The starting design was an antibody Fv modelled against a DUF5753 domain-containing protein from Bacteroidota. Its heavy chain (HC) lay across strands near the target's N terminus and reached a neighbouring helix, while its light chain (LC) met an adjacent patch through CDR-L1.

Target sequence: MAASDAVLEIPVTYRGEELVFPAQVLMTGYTHKIQVDIDGQFIMFEPDEERNYRAVLDQAQLEKGARIDIELLQAIARVLESVVK

Starting design: VH: EVQLVQSGAEVKKPGASVKVSCKASGYTFTNYGLHWVRQAPGQGLEWIGGILPLFDFTKYRQKFQGRVTMTADTSTSTVYMELSSLRSEDTAVYYCARSGPNEDTNSILTALGVWGQGTLVTVSS VL: DVQVTQSPSSLSASVGDRVTITCRSSQSISPLGGEPKVSWYLHKPGKAPQLLIYETSNRASGVPDRFSGSGSGTDFTLTISSLQPEDFATYYCMQHHNATNTFGQGTKVEIK

The two are predicted to dock like this:
Amino acid sequence: MAASDAVLEIPVTYRGEELVFPAQVLMTGYTHKIQVDIDGQFIMFEPDEERNYRAVLDQAQLEKGARIDIELLQAIARVLESVVK
Amino acid sequence: EVQLVQSGAEVKKPGASVKVSCKASGYTFTNYGLHWVRQAPGQGLEWIGGILPLFDFTKYRQKFQGRVTMTADTSTSTVYMELSSLRSEDTAVYYCARSGPNEDTNSILTALGVWGQGTLVTVSS
Amino acid sequence: DVQVTQSPSSLSASVGDRVTITCRSSQSISPLGGEPKVSWYLHKPGKAPQLLIYETSNRASGVPDRFSGSGSGTDFTLTISSLQPEDFATYYCMQHHNATNTFGQGTKVEIK
């Protein structure tokens, strides 16, 4: 279950293109996070109490990753939500 | 132990269809993509397409679009590839392969790390 | 679809030789501006292909240290630092782009 065998491949339609991103489920206590590899940038997605996902960026990513398209992050979140709900 | 076991060899006439199965074990079937790759005699490896069972998502190489269908049966952890309107040039060994590395790593998208034993499909008149 | 070209198509070498195989992609940038990446496979007649290198430079589990991968942009290289008898095989690179995978045409490594 934990990180050793809990992987996903996430198909996303973004601006008319079909993309597939590898992801890994990381179990932490009573919850989980999903780390998504977006062309070598590892973005963490966390569920809230309603099982909606949001991207969570650390400080280094915020300083560099201001260039991450929110539309893409939202598309990924919607796909994750489609299999959880 | 991760394993992919394919169905046996097939002999078909031109114009027929073939359906090859790939039974997966040793991992969470729905979490990984399964892909089909073939090698015709004297030719290199050719990717045909793949399926992500969790999302019911398929993608095919353009030259096979309209002739290939991939489906998954989660109750048996099996993927099927059906290729229709067979021609002699479809004679090949067909492999299924699972996405991801051959073992525990953090990089899983772009590699085909686990392979089935192959299924020879012969199309002859 | 991306086109992937390997060079050379074949080569002859002796045990102990350093072997270099190149892979060139028609696509220089991933859809999101990241670096393209390739994987490398070994294939022997009658056997399934075997993953050697993923994400351009990472060795798969159980792959000997003599295999290494490098590259960026459109140009990628597989290097075998000291060829062994079991290394005579056909080698393929593969590139993932827009949910599709494309193999190069292969490089056959033969005993001299």
């Amino acid at each position: 279950m934990a990180a050793s065998d809990a992987v996903l491949e996430i198909p996303v339609t973004y601006r008319g293109e079909e993309l597939v991103f590898p992801a890994q489920v990381l179990m932490t206590g009573y919850t989980h996070k999903i780390q998504v590899d977006i062309d070598g940038q590892f973005i963490m997605f966390e569920p809230d109490e309603e099982r909606n996902y949001r991207a969570v960026l650390d400080q280094a990513q915020l300083e560099k990753g201001a260039r991450i398209d929110i539309e893409l992050l939202q598309a990924i979140a919607r796909v994750l939500e489609s299999v959880v709900k | 132990e991760v394993q992919l076991v394919q169905s046996g060899a097939e002999v078909k006439k031109p114009g027929a269809s073939v359906k090859v199965s790939c039974k997966a074990s040793g991992y969470t079937f729905t979490n990984y993509g399964l892909h089909w790759v073939r090698q015709a005699p004297g030719q290199g490896l050719e990717w045909i397409g793949g399926i992500l069972p969790l999302f019911d998502f398929t993608k095919y190489r353009q030259k096979f679009q309209g002739r290939v269908t991939m489906t998954a049966d989660t109750s048996t952890s099996t993927v099927y590839m059906e290729l229709s309107s067979l021609r002699s040039e479809d004679t090949a060994v067909y492999y299924c392969a699972r996405s991801g590395p051959n073992e525990d790593t953090n990089s899983i998208l772009t590699a085909l790390g686990v392979w089935g034993q192959g299924t020879l499909v012969t199309v002859s008149s | 679809d991306v086109q992937v070209t390997q060079s050379p198509s074949s080569l002859s070498a002796s045990v102990g030789d350093r072997v270099t195989i190149t892979c060139r992609s028609s696509q220089s940038i991933s859809p999101l501006g990241g670096e393209p990446k390739v994987s490398w496979y070994l294939h022997k007649p009658g056997k399934a292909p075997q993953l050697l290198i993923y994400e351009t430079s990472n060795r798969a589990s159980g792959v000997p240290d003599r295999f290494s991968g490098s590259g960026s942009g459109t140009d990628f290289t597989l290097t075998i630092s000291s060829l062994q008898p079991e290394d005579f095989a056909t080698y393929y690179c593969m590139q993932h782009h827009n949910a599709t995978n494309t193999f190069g045409q292969g490089t056959k490594v033969e005993i001299k």

Residues were numbered sequentially along each chain. HC S99 and the backbone of HC G33 hydrogen-bonded to target E9, and HC K59 formed a salt bridge with target E18. HC L52, F55 and F57 gathered around target P11, while LC L32 sat among target Y14, F21, D39 and L72. All structures and binding changes were computational predictions, with nothing measured experimentally.

HC I108M was predicted to be neutral. In CDR-H3, isoleucine had rested against target V7, whereas the more flexible methionine reached target P22. One nonpolar contact apparently stood in for another, and the parent sequence was retained.

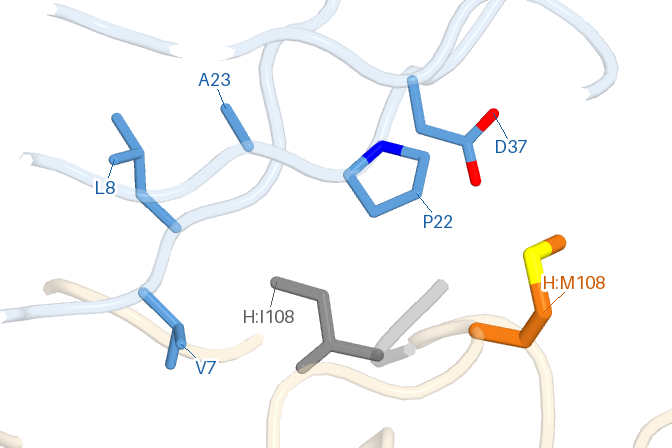
HC I108M is shown with the old side chain in gray, the new one in orange, and target residues including V7, L8 and P22 in blue. Dashes in these pictures mark polar contacts in a single prediction; the text counts only contacts that most of the models share.

HC L52I was predicted to be strongly beneficial and entered the parent sequence. Both isomers contacted target E9, P11 and V20 from CDR-H2. Elsewhere, HC N31 gained a backbone-to-backbone hydrogen bond with target E9 and LC L32 reached target L19, although HC F57 lost touch with target E18. The β-branched side chain may have seated the binder better against the strands, but its own unchanged partners did not explain so large a gain.

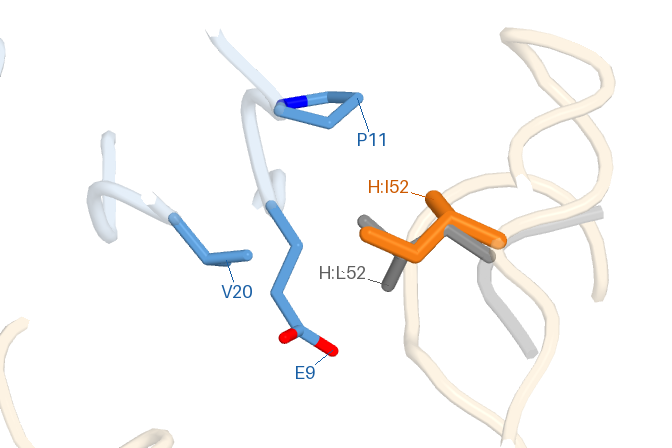
HC L52I is shown with target E9, P11 and V20.

For HC F57I, the predicted effect was strongly deleterious. The CDR-H2 phenylalanine had lain against target P11, and the mutant could not be placed reliably on the target. Aromatic faces pair well with proline rings, so loss of that pairing was a plausible cause, though there were no dependable new contacts to compare.

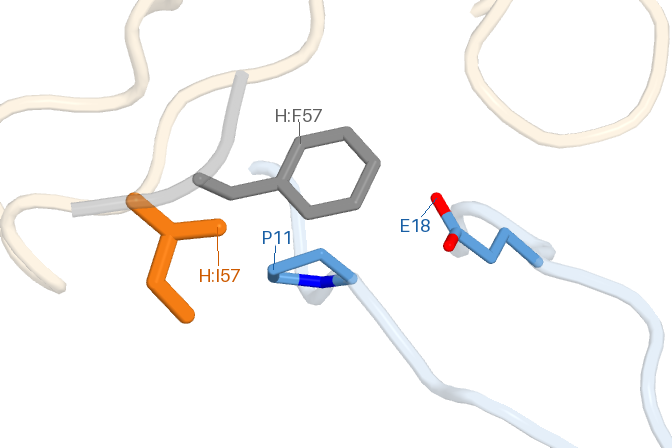
HC F57I is shown with target P11 and E18.

The CDR-H1 replacement HC Y32F was predicted to be neutral and was not kept. Either ring contacted target V7, suggesting that the hydroxyl was dispensable. Surrounding changes appeared to balance: HC F55 reached target L8, for example, while HC N106 lost a hydrogen bond to target Q24.

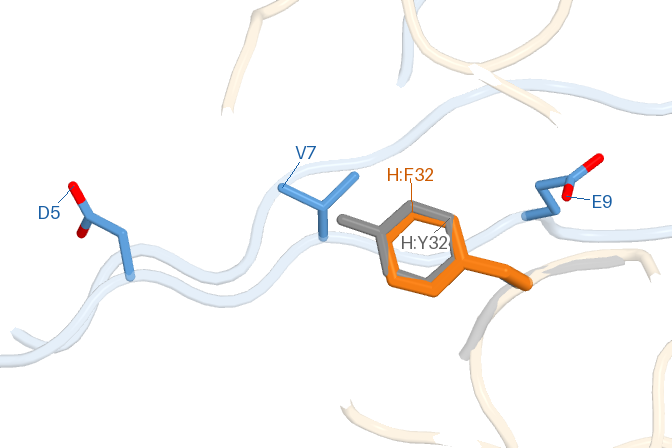
HC Y32F is shown with target D5, V7 and E9.

HC G33L, also in CDR-H1, was predicted to be deleterious. Glycine had hydrogen-bonded to target E9 through its backbone, whereas leucine only grazed that residue. A backbone hydrogen bond between LC A99 and target E18 also disappeared. Purely nonpolar bulk probably suited the surroundings of the glutamate poorly, disrupting a polar contact without supplying another.

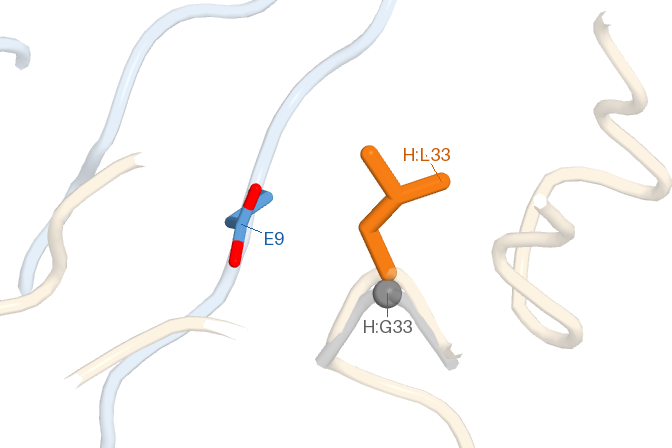
HC G33L is shown beside target E9.

A neutral effect was predicted for HC F57Y, leaving the parent sequence unchanged. Tyrosine preserved the ring contact with target P11 and added a hydrogen bond to target E18, while HC I52 drew away from target V20. The retained aromatic ring probably explained the tolerance, and the added bond brought no net advantage.

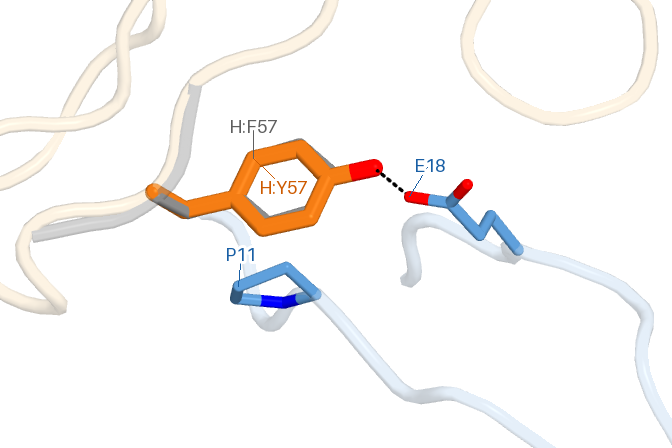
HC F57Y is shown with target P11 and E18.

HC F57M was predicted to be strongly deleterious. Methionine still touched target P11, as phenylalanine had, although HC I52 lost contact with target E9. The contacts alone did not account for the size of the penalty. Taken with the isoleucine and tyrosine mutants, the result suggested that this position needed a flat aromatic ring and that hydrophobicity was not enough.

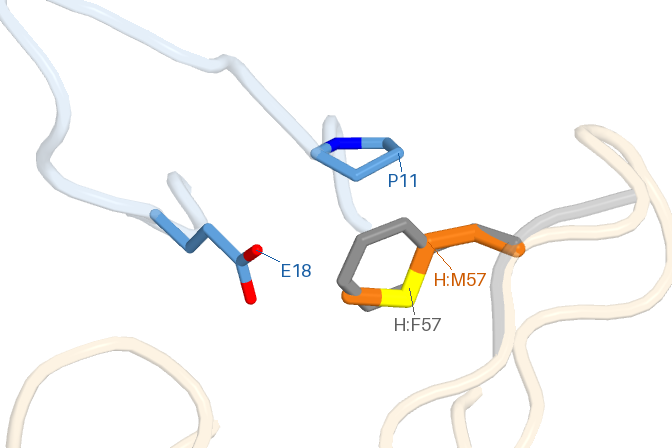
HC F57M is shown with target P11 and E18.

In CDR-H3, HC T105I was predicted to be neutral and was set aside. Threonine had only brushed target V7, and isoleucine found no consistent partner, so the added nonpolar surface apparently went unused. The neighbouring HC N106 lost its hydrogen bond to target Q24 without evident net cost.

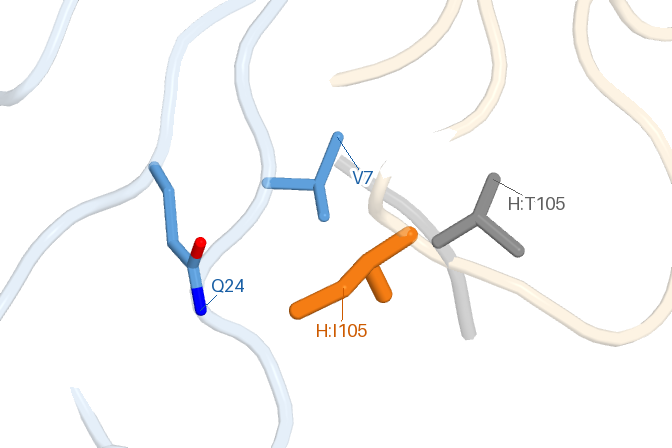
HC T105I is shown with target V7 and Q24.

The prediction for HC G33R was neutral, and glycine stayed in the parent sequence. Arginine kept the backbone hydrogen bond to target E9, added a salt bridge to it, and lay against target V20. The position could therefore hold a large residue. Unlike leucine, arginine offered a complementary charge, which may have offset the cost of accommodating it.

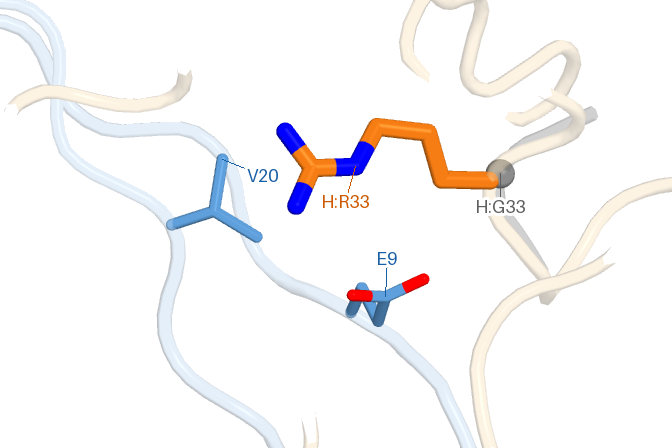
HC G33R is shown with target E9 and V20.

HC F55H was predicted to be strongly deleterious. From CDR-H2, phenylalanine had spanned target I10 and P11 on a strand and target V79 and V83 on the helix. Histidine kept only P11 among these partners and formed a hydrogen bond to the backbone of target E9. The smaller, more polar ring seemed unable to fill this hydrophobic site, and the new bond did not compensate.

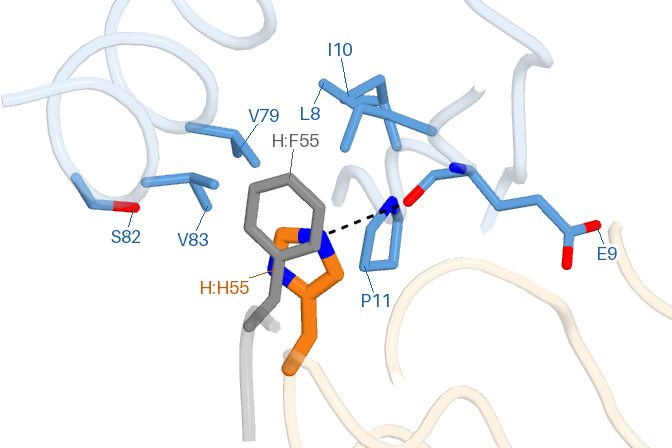
HC F55H is shown with target residues including E9, I10, P11, V79 and V83.

LC P31L gave a neutral prediction and was not carried forward. The CDR-L1 proline had contacted target E17 and L19, whereas leucine contacted target Y14 and E17. The adjacent LC L32 also lost target L19, so the loop appeared to exchange one surface for another of similar value.

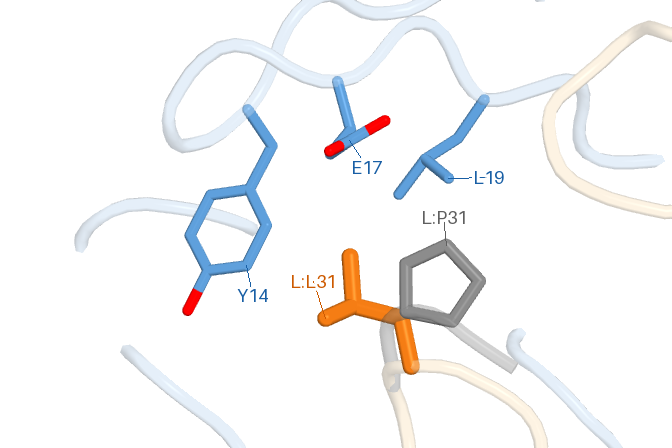
LC P31L is shown with target Y14, E17 and L19.

HC T28Y was predicted to be neutral, and threonine was retained. A glancing contact with target D5 gave way to tyrosine resting against target A6. This part of CDR-H1 faced the target's N-terminal segment, where a larger side chain seemed to add little.

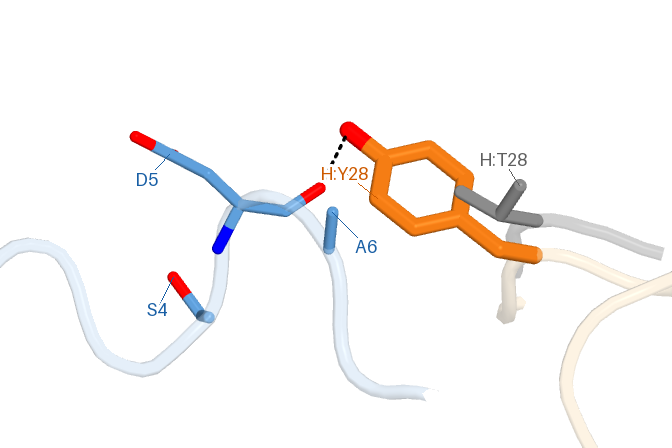
HC T28Y is shown with target S4, D5 and A6.

A beneficial effect was predicted for HC T110H, which joined HC L52I in the parent sequence. The CDR-H3 threonine had made no persistent contact with the target, whereas histidine reached target V20. HC F57 also gained contact with target E18, and HC I108 with target V7. The larger side chain probably helped by covering strand surface beyond the reach of threonine.

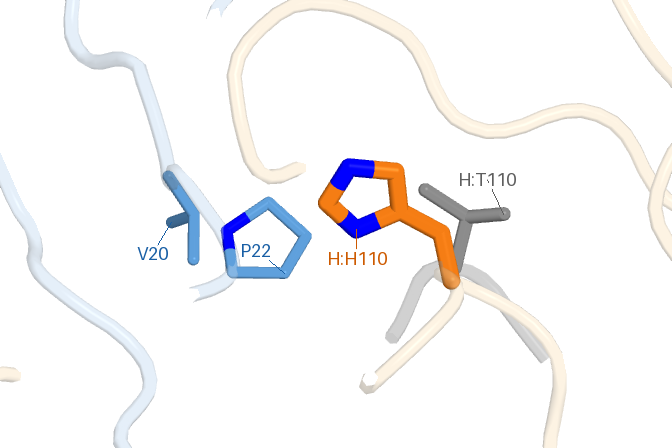
HC T110H is shown with target V20 and P22.

HC N31L was predicted to be deleterious. Leucine preserved this CDR-H1 position's contact with target L8 and its backbone pairing with target E9. However, the asparagine's hydrogen bond to the backbone of target V7 was replaced by simple packing. An exposed strand backbone offers polar groups that a hydrocarbon side chain cannot satisfy, which likely explained the loss.

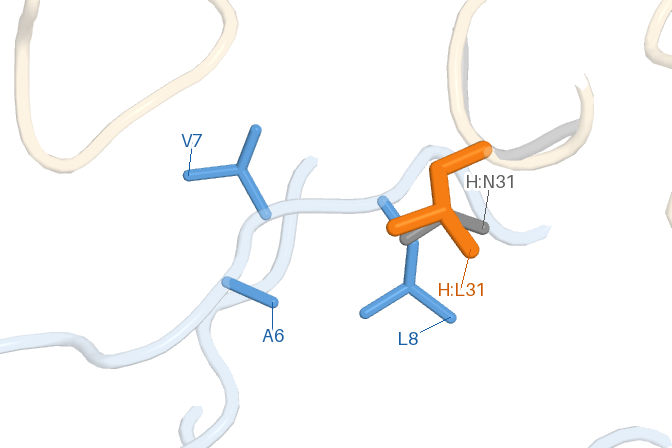
HC N31L is shown with target A6, V7 and L8.

The CDR-H3 mutant HC S99M had a deleterious predicted effect. Serine had hydrogen-bonded to target E9, whereas methionine merely lay against it, and HC H110 lost contact with target V20. As with HC G33L, exchanging a polar partner of this glutamate for nonpolar bulk appeared unfavourable.

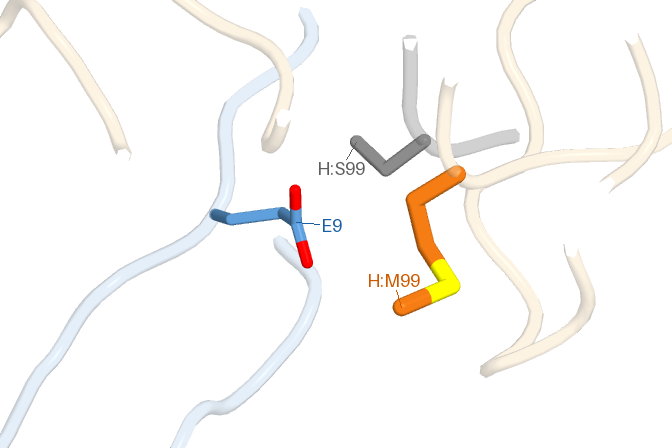
HC S99M is shown beside target E9.

HC P101Y was predicted to be beneficial and was added to the parent sequence. Proline had lacked a stable target partner, but tyrosine extended from CDR-H3 onto target V7. HC T28 also settled against target D5, while LC L32 lost target L19. Covering the valine with an aromatic ring was a likely source of the gain, although releasing proline's backbone constraint may have contributed.

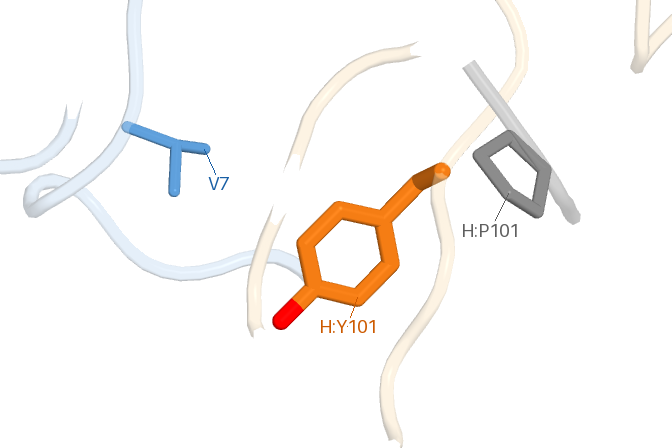
HC P101Y is shown beside target V7.

For LC L32I, the predicted effect was neutral, so leucine remained. Isoleucine kept the contacts with target Y14, F21, D39 and L72 and added target I38. This largely hydrophobic pocket seemed to accept either isomer, and the extra contact conferred no clear benefit.

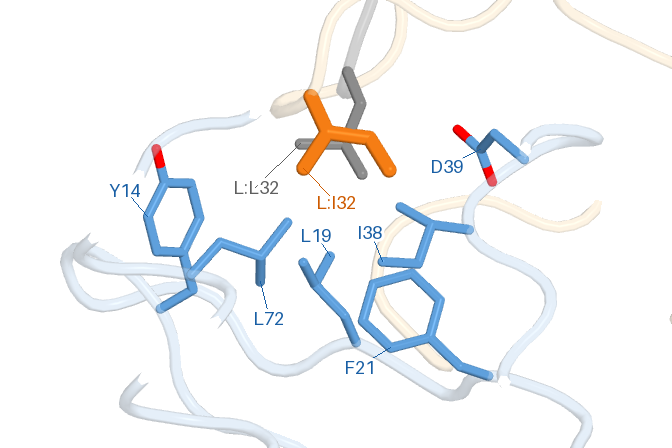
LC L32I is shown with target Y14, L19, F21, I38, D39 and L72.

HC Y32F, now made alongside HC H110 and Y101, was again predicted to be neutral and was not adopted. Phenylalanine maintained tyrosine's contact with target V7, while HC N106 gained packing and a backbone hydrogen bond with target Q24. The hydroxyl thus appeared unnecessary in both backgrounds.

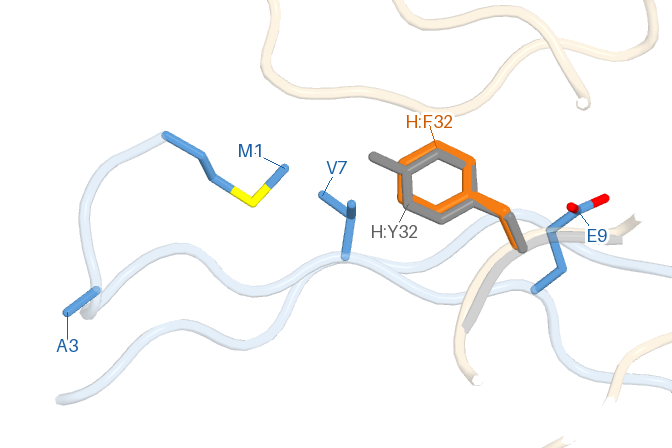
HC Y32F is shown with target M1, A3, V7 and E9.

The highest-ranked design carried HC L52I, T110H and P101Y, a combination predicted to be strongly beneficial relative to the starting design. Its interface was modelled with confidence, and in that model HC H110 lay against target P22 rather than V20.

Final design: VH: EVQLVQSGAEVKKPGASVKVSCKASGYTFTNYGLHWVRQAPGQGLEWIGGIIPLFDFTKYRQKFQGRVTMTADTSTSTVYMELSSLRSEDTAVYYCARSGYNEDTNSILHALGVWGQGTLVTVSS VL: DVQVTQSPSSLSASVGDRVTITCRSSQSISPLGGEPKVSWYLHKPGKAPQLLIYETSNRASGVPDRFSGSGSGTDFTLTISSLQPEDFATYYCMQHHNATNTFGQGTKVEIK

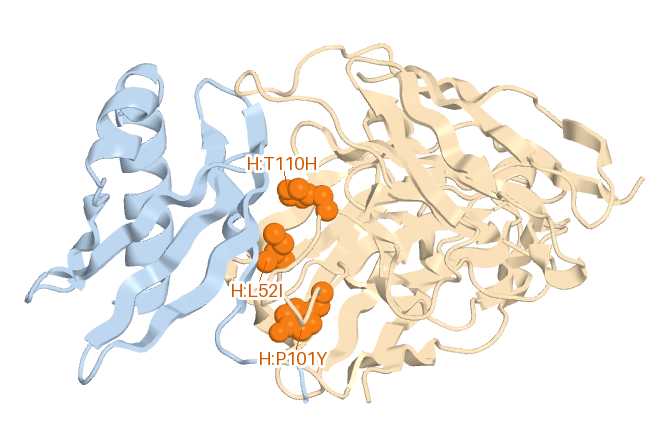
The final complex is shown with the target in pale blue, the binder in pale orange, and side chains that differ from the start as orange spheres.

Overall, the predictions favoured a binder that covered the target's nonpolar strand and helix surfaces while preserving the polar contacts between them. In CDR-H2, this meant isoleucine over leucine at HC 52, phenylalanine at HC 55 to bridge strand and helix, and phenylalanine or tyrosine at HC 57 against target P11. In CDR-H3, it meant rings that reached the strands: tyrosine at HC 101 for target V7, and histidine at HC 110 near target V20 and P22. The favoured polar partners were asparagine at HC 31 for the target backbone and, for target E9, serine at HC 99 with glycine or arginine at HC 33. Either tyrosine or phenylalanine served at HC 32, and either leucine or isoleucine at LC 32. The predictions disfavoured a nonaromatic residue at HC 57, a small polar ring at HC 55, and nonpolar replacements that removed hydrogen bonds at HC 31, 33 or 99.